# Reading a nanobody's interface with a CHAP domain

The target is a CHAP domain-containing protein from Hymenobacter, possibly just one domain of it. Its site spans helices, strands and loops, mixing hydrophobic and charged side chains. The binder is a 118-residue nanobody with three variable loops, CDR1 to CDR3.

Target sequence: MTETGFNRGPKIKVYLASSGNVEGQPWCGAFVCWCLKVLGLKVPAGAGAAANWFPPERVIYRRGGAMKRKPKTGDCVGFIYGSRIGHVGFVDRWTDDFAITVEGNTGSGHGITREGDGVHKMRRLASQISLVSCWIPR

Starting nanobody: QVQLQESGGGLVQAGGSLRLSCAASGTISNIFFTGWYRQAPGKEREFVATIFSSGGIYYADSVKGRFTISRDNAKNTVYLQMNSLKPEDTAVYYCAVLVIDDDFYAYWGQGTQVTVSS

This is the structural model for those sequences.
Amino acid sequence: MTETGFNRGPKIKVYLASSGNVEGQPWCGAFVCWCLKVLGLKVPAGAGAAANWFPPERVIYRRGGAMKRKPKTGDCVGFIYGSRIGHVGFVDRWTDDFAITVEGNTGSGHGITREGDGVHKMRRLASQISLVSCWIPR
Amino acid sequence: QVQLQESGGGLVQAGGSLRLSCAASGTISNIFFTGWYRQAPGKEREFVATIFSSGGIYYADSVKGRFTISRDNAKNTVYLQMNSLKPEDTAVYYCAVLVIDDDFYAYWGQGTQVTVSS
């Protein structure tokens, strides 16, 4: 849910439908689902929920923990809000200090925005990224 | 705002090769990825290959090892080299770009016919 109270719009509705969700629901997971489905790739059950993108067997990186391999373009990046994974996006580029991500249901990172309203490339410090999972086969 | 023009299709015998081109013009900043898709008569459009602006490359299982996607940034052109062609590869091939600019936009070309004769 955005601060405006709207997770609505023709494109947002398409993303939500791809994951079996409806207009008005948060759509960051639905956006990722839509993108992977366009690529013909597997998605998790309940792909509208950010947490379902991070089953333990798919996790390749955890902040402060093991790194099975360096994250790369197309991996899913997750963010823990309080006690749960509350947001998911894509890795565009990964470095030791930060990542460039592509995220739906997020702000541009400028001005006073409290709630995501679109799809944006974001610069995320390593300390902001909680975990990464792999859904694109090699 | 983005216009895509496919070329390089045609008739080829099984085992042959073709190289498709997807030339982009217009406002082409903020492309996230460029992909190739195909649609055979009476079938749904299916994914073939993609190249991310950051360099990641992915293929459908049915074309791995036979098709190669590449990009020439100077010409704003993405290529699909198709080798060891089979009659099953017969389809209209489309390119698409996904652009990220405050929102998500997909732009599609008009398609180019590939026909592989046995």

All structures and binding changes here are a computer model's predictions, not measurements. Numbering runs sequentially along each chain rather than by an antibody scheme. Every change is in the binder, and each mutant is built on and compared with the best design so far, initially the starting nanobody.

## Y58F

Q: What does Y58F in CDR2 do?

A: Predicted binding stays about level, so the change is dropped. The binder loses its hydrogen bond to target T73's backbone, but the ring keeps target I136 and adds P137 and R138. Extra packing may offset the missing hydroxyl.

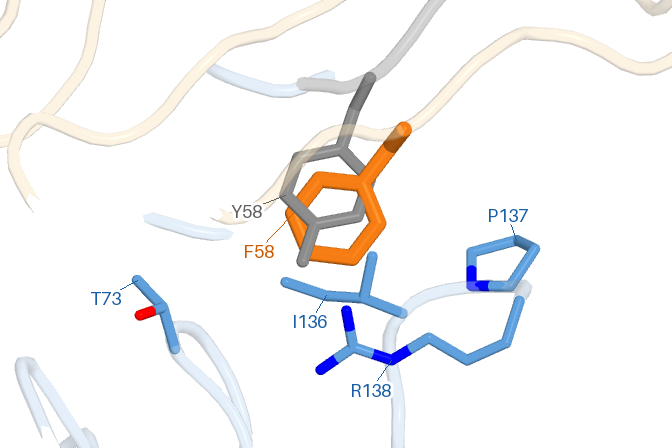
Y58F near target T73, I136, P137 and R138, with the old side chain gray, the new one orange and target residues blue. Dashes in these pictures mark polar contacts in a single prediction; the description keeps to bonds found in a majority of the models.

## F33E and I100F

Q: How do F33E in CDR1 and I100F in CDR3 fare?

A: They are predicted to diminish binding and are discarded. Binder F33 originally contacts target L39, and binder I100 meets target V102, V119 and H120. The mutant has no reliable placement. Charge beside leucine or crowding by the new ring could be responsible.

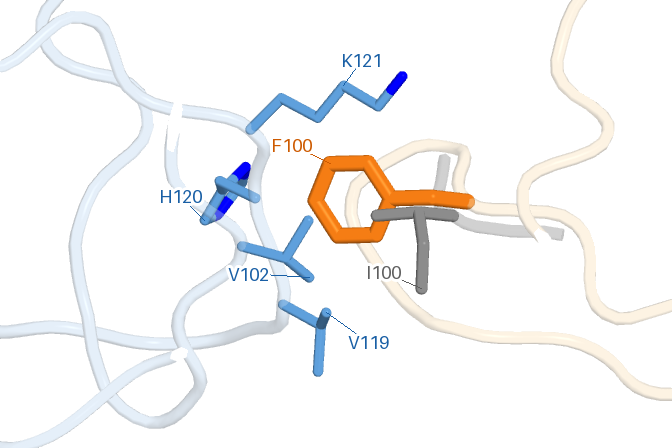
I100F beside target V102, V119, H120 and K121.

## F52G and S53D

Q: What follows from F52G and S53D in CDR2?

A: Predicted binding hardly moves, and neither is kept. Glycine only grazes target T73, where phenylalanine rests, and position 53 swaps faint contact with target D92 and K121 for T73. Framework packing against target V38 and L39 gives way to contacts with L41 and R138, perhaps an even trade.

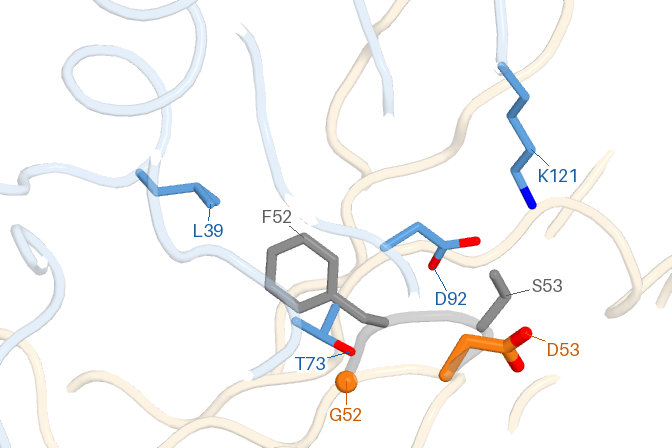
F52G and S53D with target L39, T73, D92 and K121.

## D103S

Q: What is the effect of D103S in CDR3?

A: It is predicted to boost binding, becoming the best design so far. Aspartate lies against target K11, whereas serine has no lasting partner. Binder L98 gains target W34, while binder F104 loses its backbone hydrogen bond to K11. The loop may settle differently, but these contacts do not clearly explain the gain.

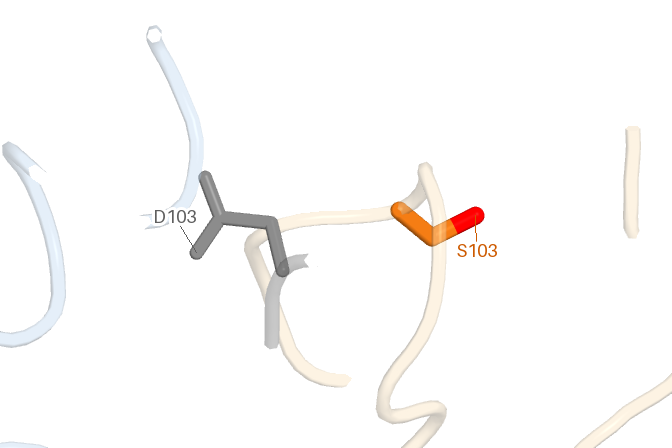
D103S, with no target residue near enough to draw.

## F32L, F33I and G56S

Q: What happens with F32L and F33I in CDR1, plus G56S in CDR2?

A: The trio is predicted to diminish binding and is set aside. Binder F32 normally covers target F90 and V102, binder F33 covers target V38 and L39, and position 56 has no regular contact. The mutant's placement is uncertain. Smaller side chains may cover these hydrophobic patches poorly, though no change is isolated.

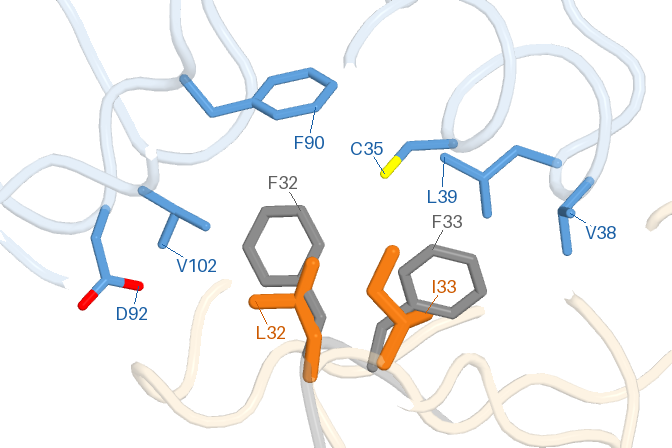
F32L and F33I near target V38, L39, F90 and V102.

## Y58K

Q: How does Y58K in CDR2 compare?

A: Lysine is predicted to diminish binding, so tyrosine stays. The tyrosine lies against target K72 and I136 and hydrogen-bonds to T73's backbone; the mutant yields no trustworthy complex. Since phenylalanine is tolerated, losing the ring or adding charge near target K72 probably matters more than the hydroxyl.

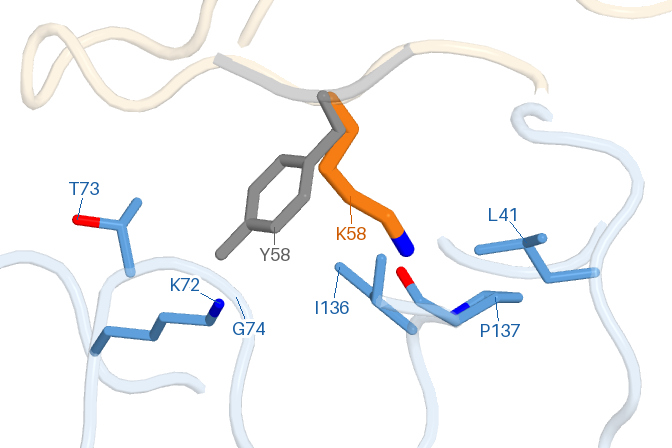
Y58K among target K72, T73, I136 and P137.

## F32M, F52Y and V99S

Q: What comes of F32M, F52Y and V99S, one in each CDR?

A: This mutant is predicted to diminish binding sharply and is dropped. Beforehand, binder F32 meets target F90 and V102, binder F52 meets target T73, and position 99 has no consistent partner. Afterwards, no dependable arrangement emerges. Losing the ring at 32 may contribute, but the effects cannot be separated.

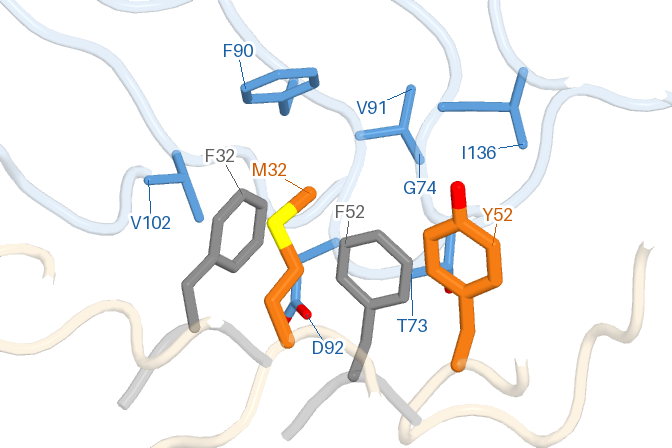
F52Y and F32M with target T73, F90, V102 and I136.

## F32H

Q: What does F32H in CDR1 do?

A: It is predicted to diminish binding, and phenylalanine remains. With histidine replacing the ring against target F90 and V102, the nanobody cannot be placed with confidence. A smaller, more polar ring seems a poor match for that hydrophobic pair.

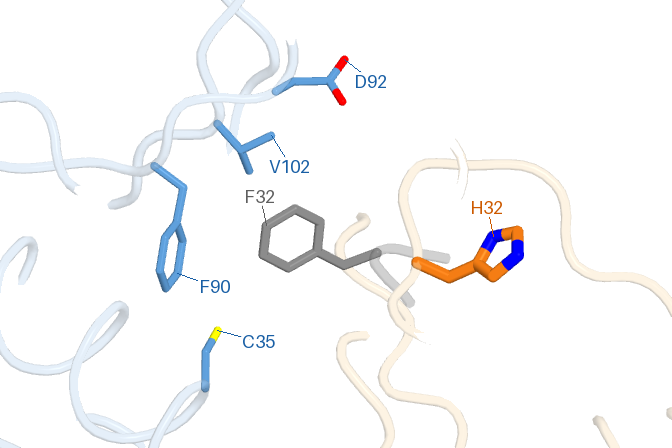
F32H near target F90, D92 and V102.

## S54H

Q: How does S54H in CDR2 fare?

A: The model predicts diminished binding, so serine stays. Serine hydrogen-bonds to target T73 and the backbone of D92; histidine still touches D92 but makes neither bond. Binder Y58 also loses its bond to target T73. A small hydroxyl side chain probably fits better.

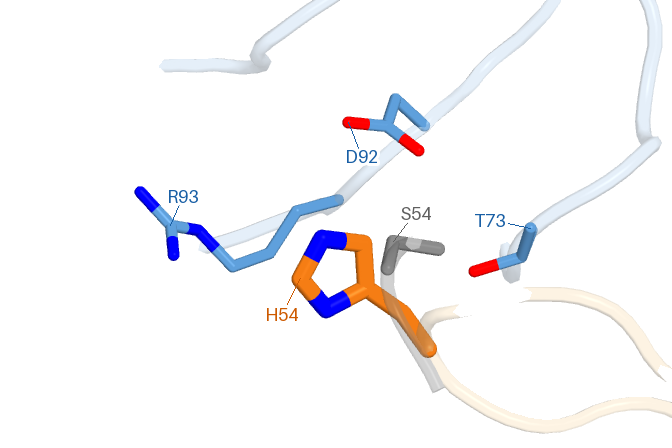
S54H beside target T73, D92 and R93.

## F33L and A106W

Q: What follows from F33L in CDR1 and A106W in CDR3?

A: Together they are predicted to diminish binding greatly, and both are discarded. Binder F33 rests on target V38 and L39, while binder A106 just brushes target W34. The mutant's position is unresolved. Leucine may underfill its patch, or tryptophan may crowd the target helix.

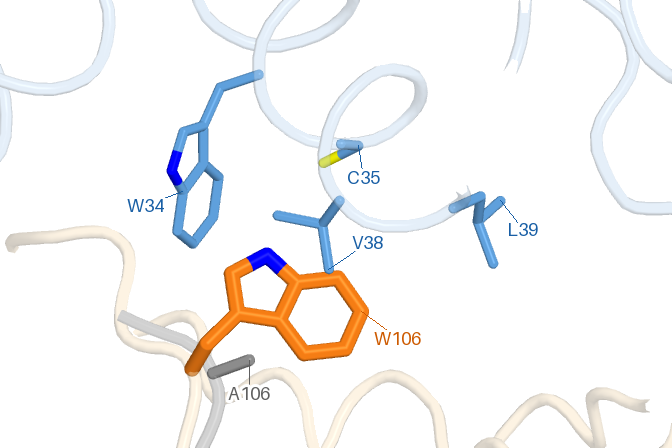
A106W near target W34, C35, V38 and L39.

## L98V

Q: What is the effect of L98V in CDR3?

A: Predicted binding is essentially unchanged, and leucine stays. It contacts target W34 and V38, whereas the shorter valine only skims V38. A new backbone hydrogen bond between binder D102 and target V119 may compensate.

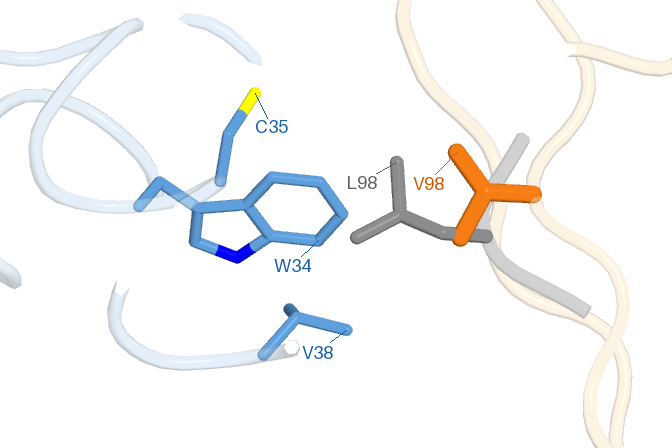
L98V with target W34, C35 and V38.

## S53F

Q: What happens with S53F in CDR2?

A: It makes little predicted difference to binding and is not kept. Serine is at the fringe of target D92 and K121, and phenylalanine finds no stable partner. This position apparently contributes little.

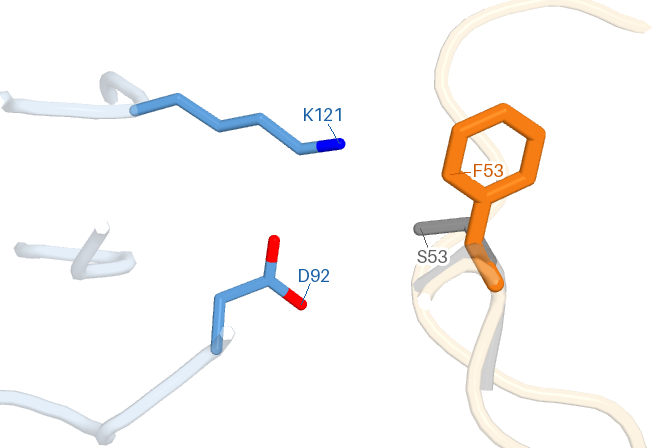
S53F near target D92 and K121.

## F32W and I100L

Q: How do F32W in CDR1 and I100L in CDR3 compare?

A: The pair is predicted to boost binding, and both carry forward. Tryptophan retains target F90 and V102 and adds a hydrogen bond to D92, which phenylalanine cannot donate. Position 100 keeps target V102 but exchanges F31 and V119 for K121. The added bond is a plausible cause, though neither change is tested alone.

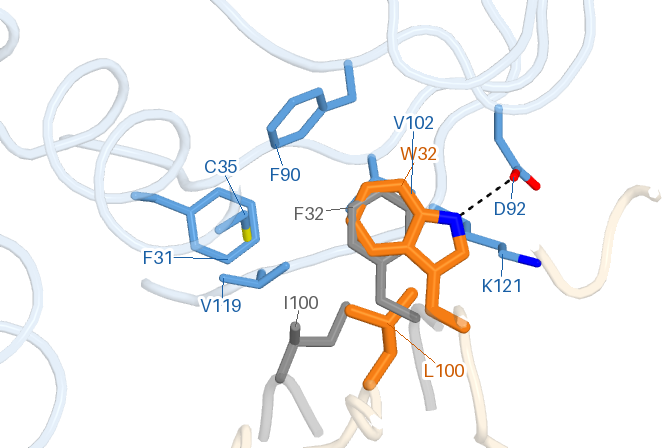
F32W and I100L among target F31, F90, D92, V102, V119 and K121.

## S54T, L98V and F104E

Q: What comes of S54T in CDR2 with L98V and F104E in CDR3?

A: They are predicted to boost binding, and all three are kept. Threonine preserves the hydrogen bond to target T73 but loses those to D92, and valine retains target W34 and V38. Glutamate gives up packing against target Y15, F31 and V119, keeping a backbone bond to K11. Its charge may suit that lysine, but the contacts leave the gain unexplained.

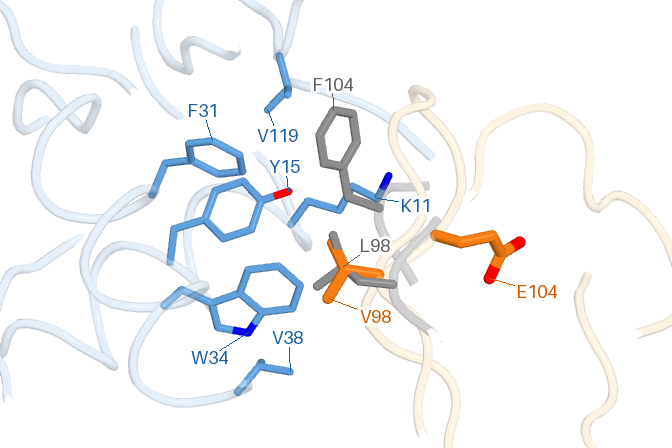
F104E and L98V near target K11, Y15, F31, W34, V38 and V119.

## F33Y

Q: What does F33Y in CDR1 do?

A: The hydroxyl is predicted to diminish binding, so phenylalanine remains. Tyrosine gains a hydrogen bond to target C35's backbone and keeps L39, but loses V38. Hydrophobic fit appears to be worth more here than the extra bond.

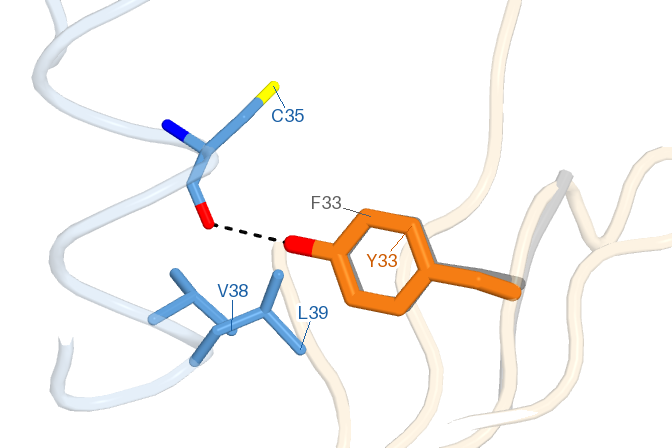
F33Y beside target C35, V38 and L39.

## Y105T

Q: How does Y105T in CDR3 fare?

A: It is predicted to boost binding substantially and carries forward. Threonine gives up target P10 and a hydrogen bond to K11's backbone, keeps packing against K11 and V14, and adds Y15 and W34. Binder D101 gains a backbone bond with target V119. The compact side chain may let CDR3 sit closer.

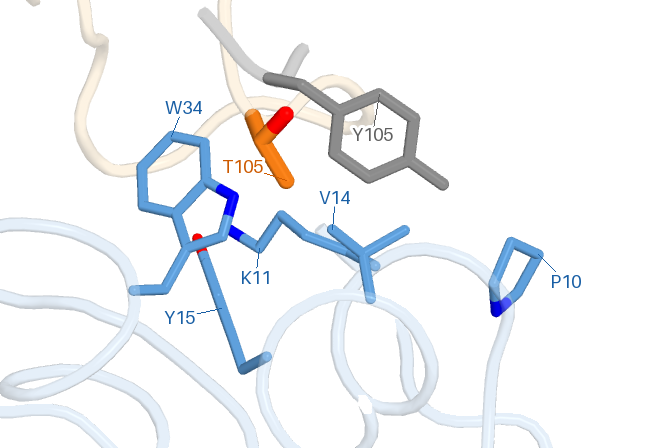
Y105T among target P10, K11, V14, Y15 and W34.

## D102Y

Q: What follows from D102Y in CDR3?

A: A large drop in binding is predicted, so aspartate stays. Its backbone hydrogen-bonds to target K11, which tyrosine scarcely reaches. Binder D101 loses its bonds to target V119 and H120, and binder T105 loses target V14, suggesting that the loop is displaced.

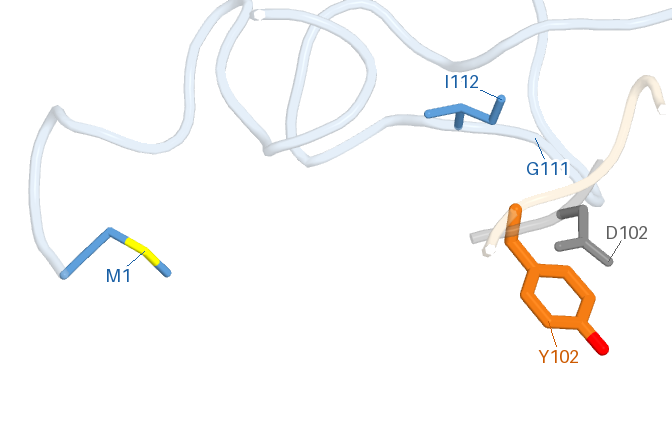
D102Y near target M1, G111 and I112.

## F52V and Y58W

Q: What is the effect of F52V and Y58W in CDR2?

A: They are predicted to diminish binding markedly and are dropped. Valine keeps target T73 but loses I136; tryptophan keeps target I136 and P137 but trades L41 for L39. Binder F33 loses target V38, and binder D101 its bond to target V119. Glycine at 52 is tolerated in an earlier mutant, so tryptophan's bulk is a suspect, though an unproven one.

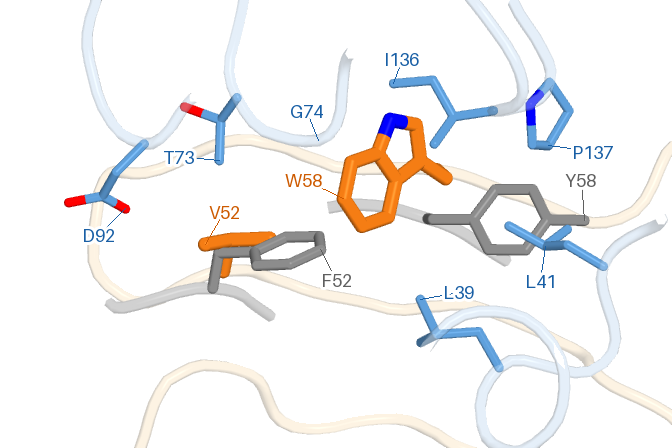
Y58W and F52V with target L39, L41, T73, I136 and P137.

## What this target wants

The best design overall carries F32W, S54T, L98V, I100L, D103S, F104E and Y105T. It has a confidently modelled interface and is predicted to bind far better than the start.

Final nanobody: QVQLQESGGGLVQAGGSLRLSCAASGTISNIWFTGWYRQAPGKEREFVATIFSTGGIYYADSVKGRFTISRDNAKNTVYLQMNSLKPEDTAVYYCAVVVLDDSETAYWGQGTQVTVSS

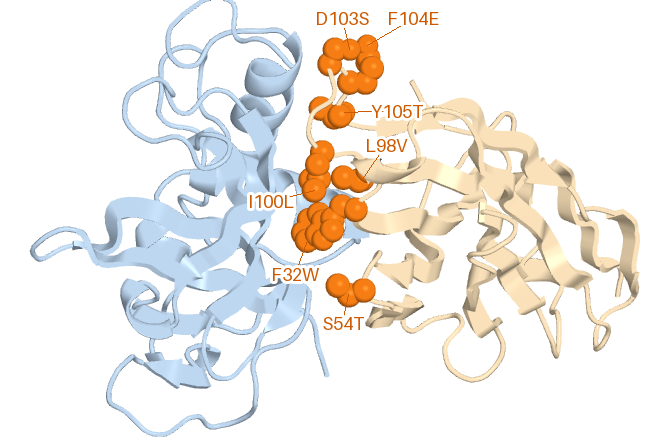
The final complex, with the target pale blue, the binder pale orange and side chains that differ from the start as orange spheres.

The predictions favor large hydrophobic rings in CDR1: binder W32 against target F90 and V102, bonding to D92, and binder F33 against target V38 and L39. Framework Y37 and F47, with CDR2's T50, support that second patch. In CDR2 they also favor a small hydroxyl side chain at 54 for target T73, and tyrosine or phenylalanine at 58 against target I136 and P137.

In CDR3, they favor serine at 103 and compact threonine at 105, the latter against target K11, V14, Y15 and W34. Aliphatic binder residues 98 and 100 cover target W34 and V102 respectively, while binder D101 and D102 hydrogen-bond to target V119, H120 and K11.

The predictions argue against histidine at binder positions 32 or 54, tyrosine at 33 or 102, and lysine at 58. Tryptophan at 58 or 106 and non-aromatic residues at 32 or 33 also fare poorly, though they appear only alongside other changes.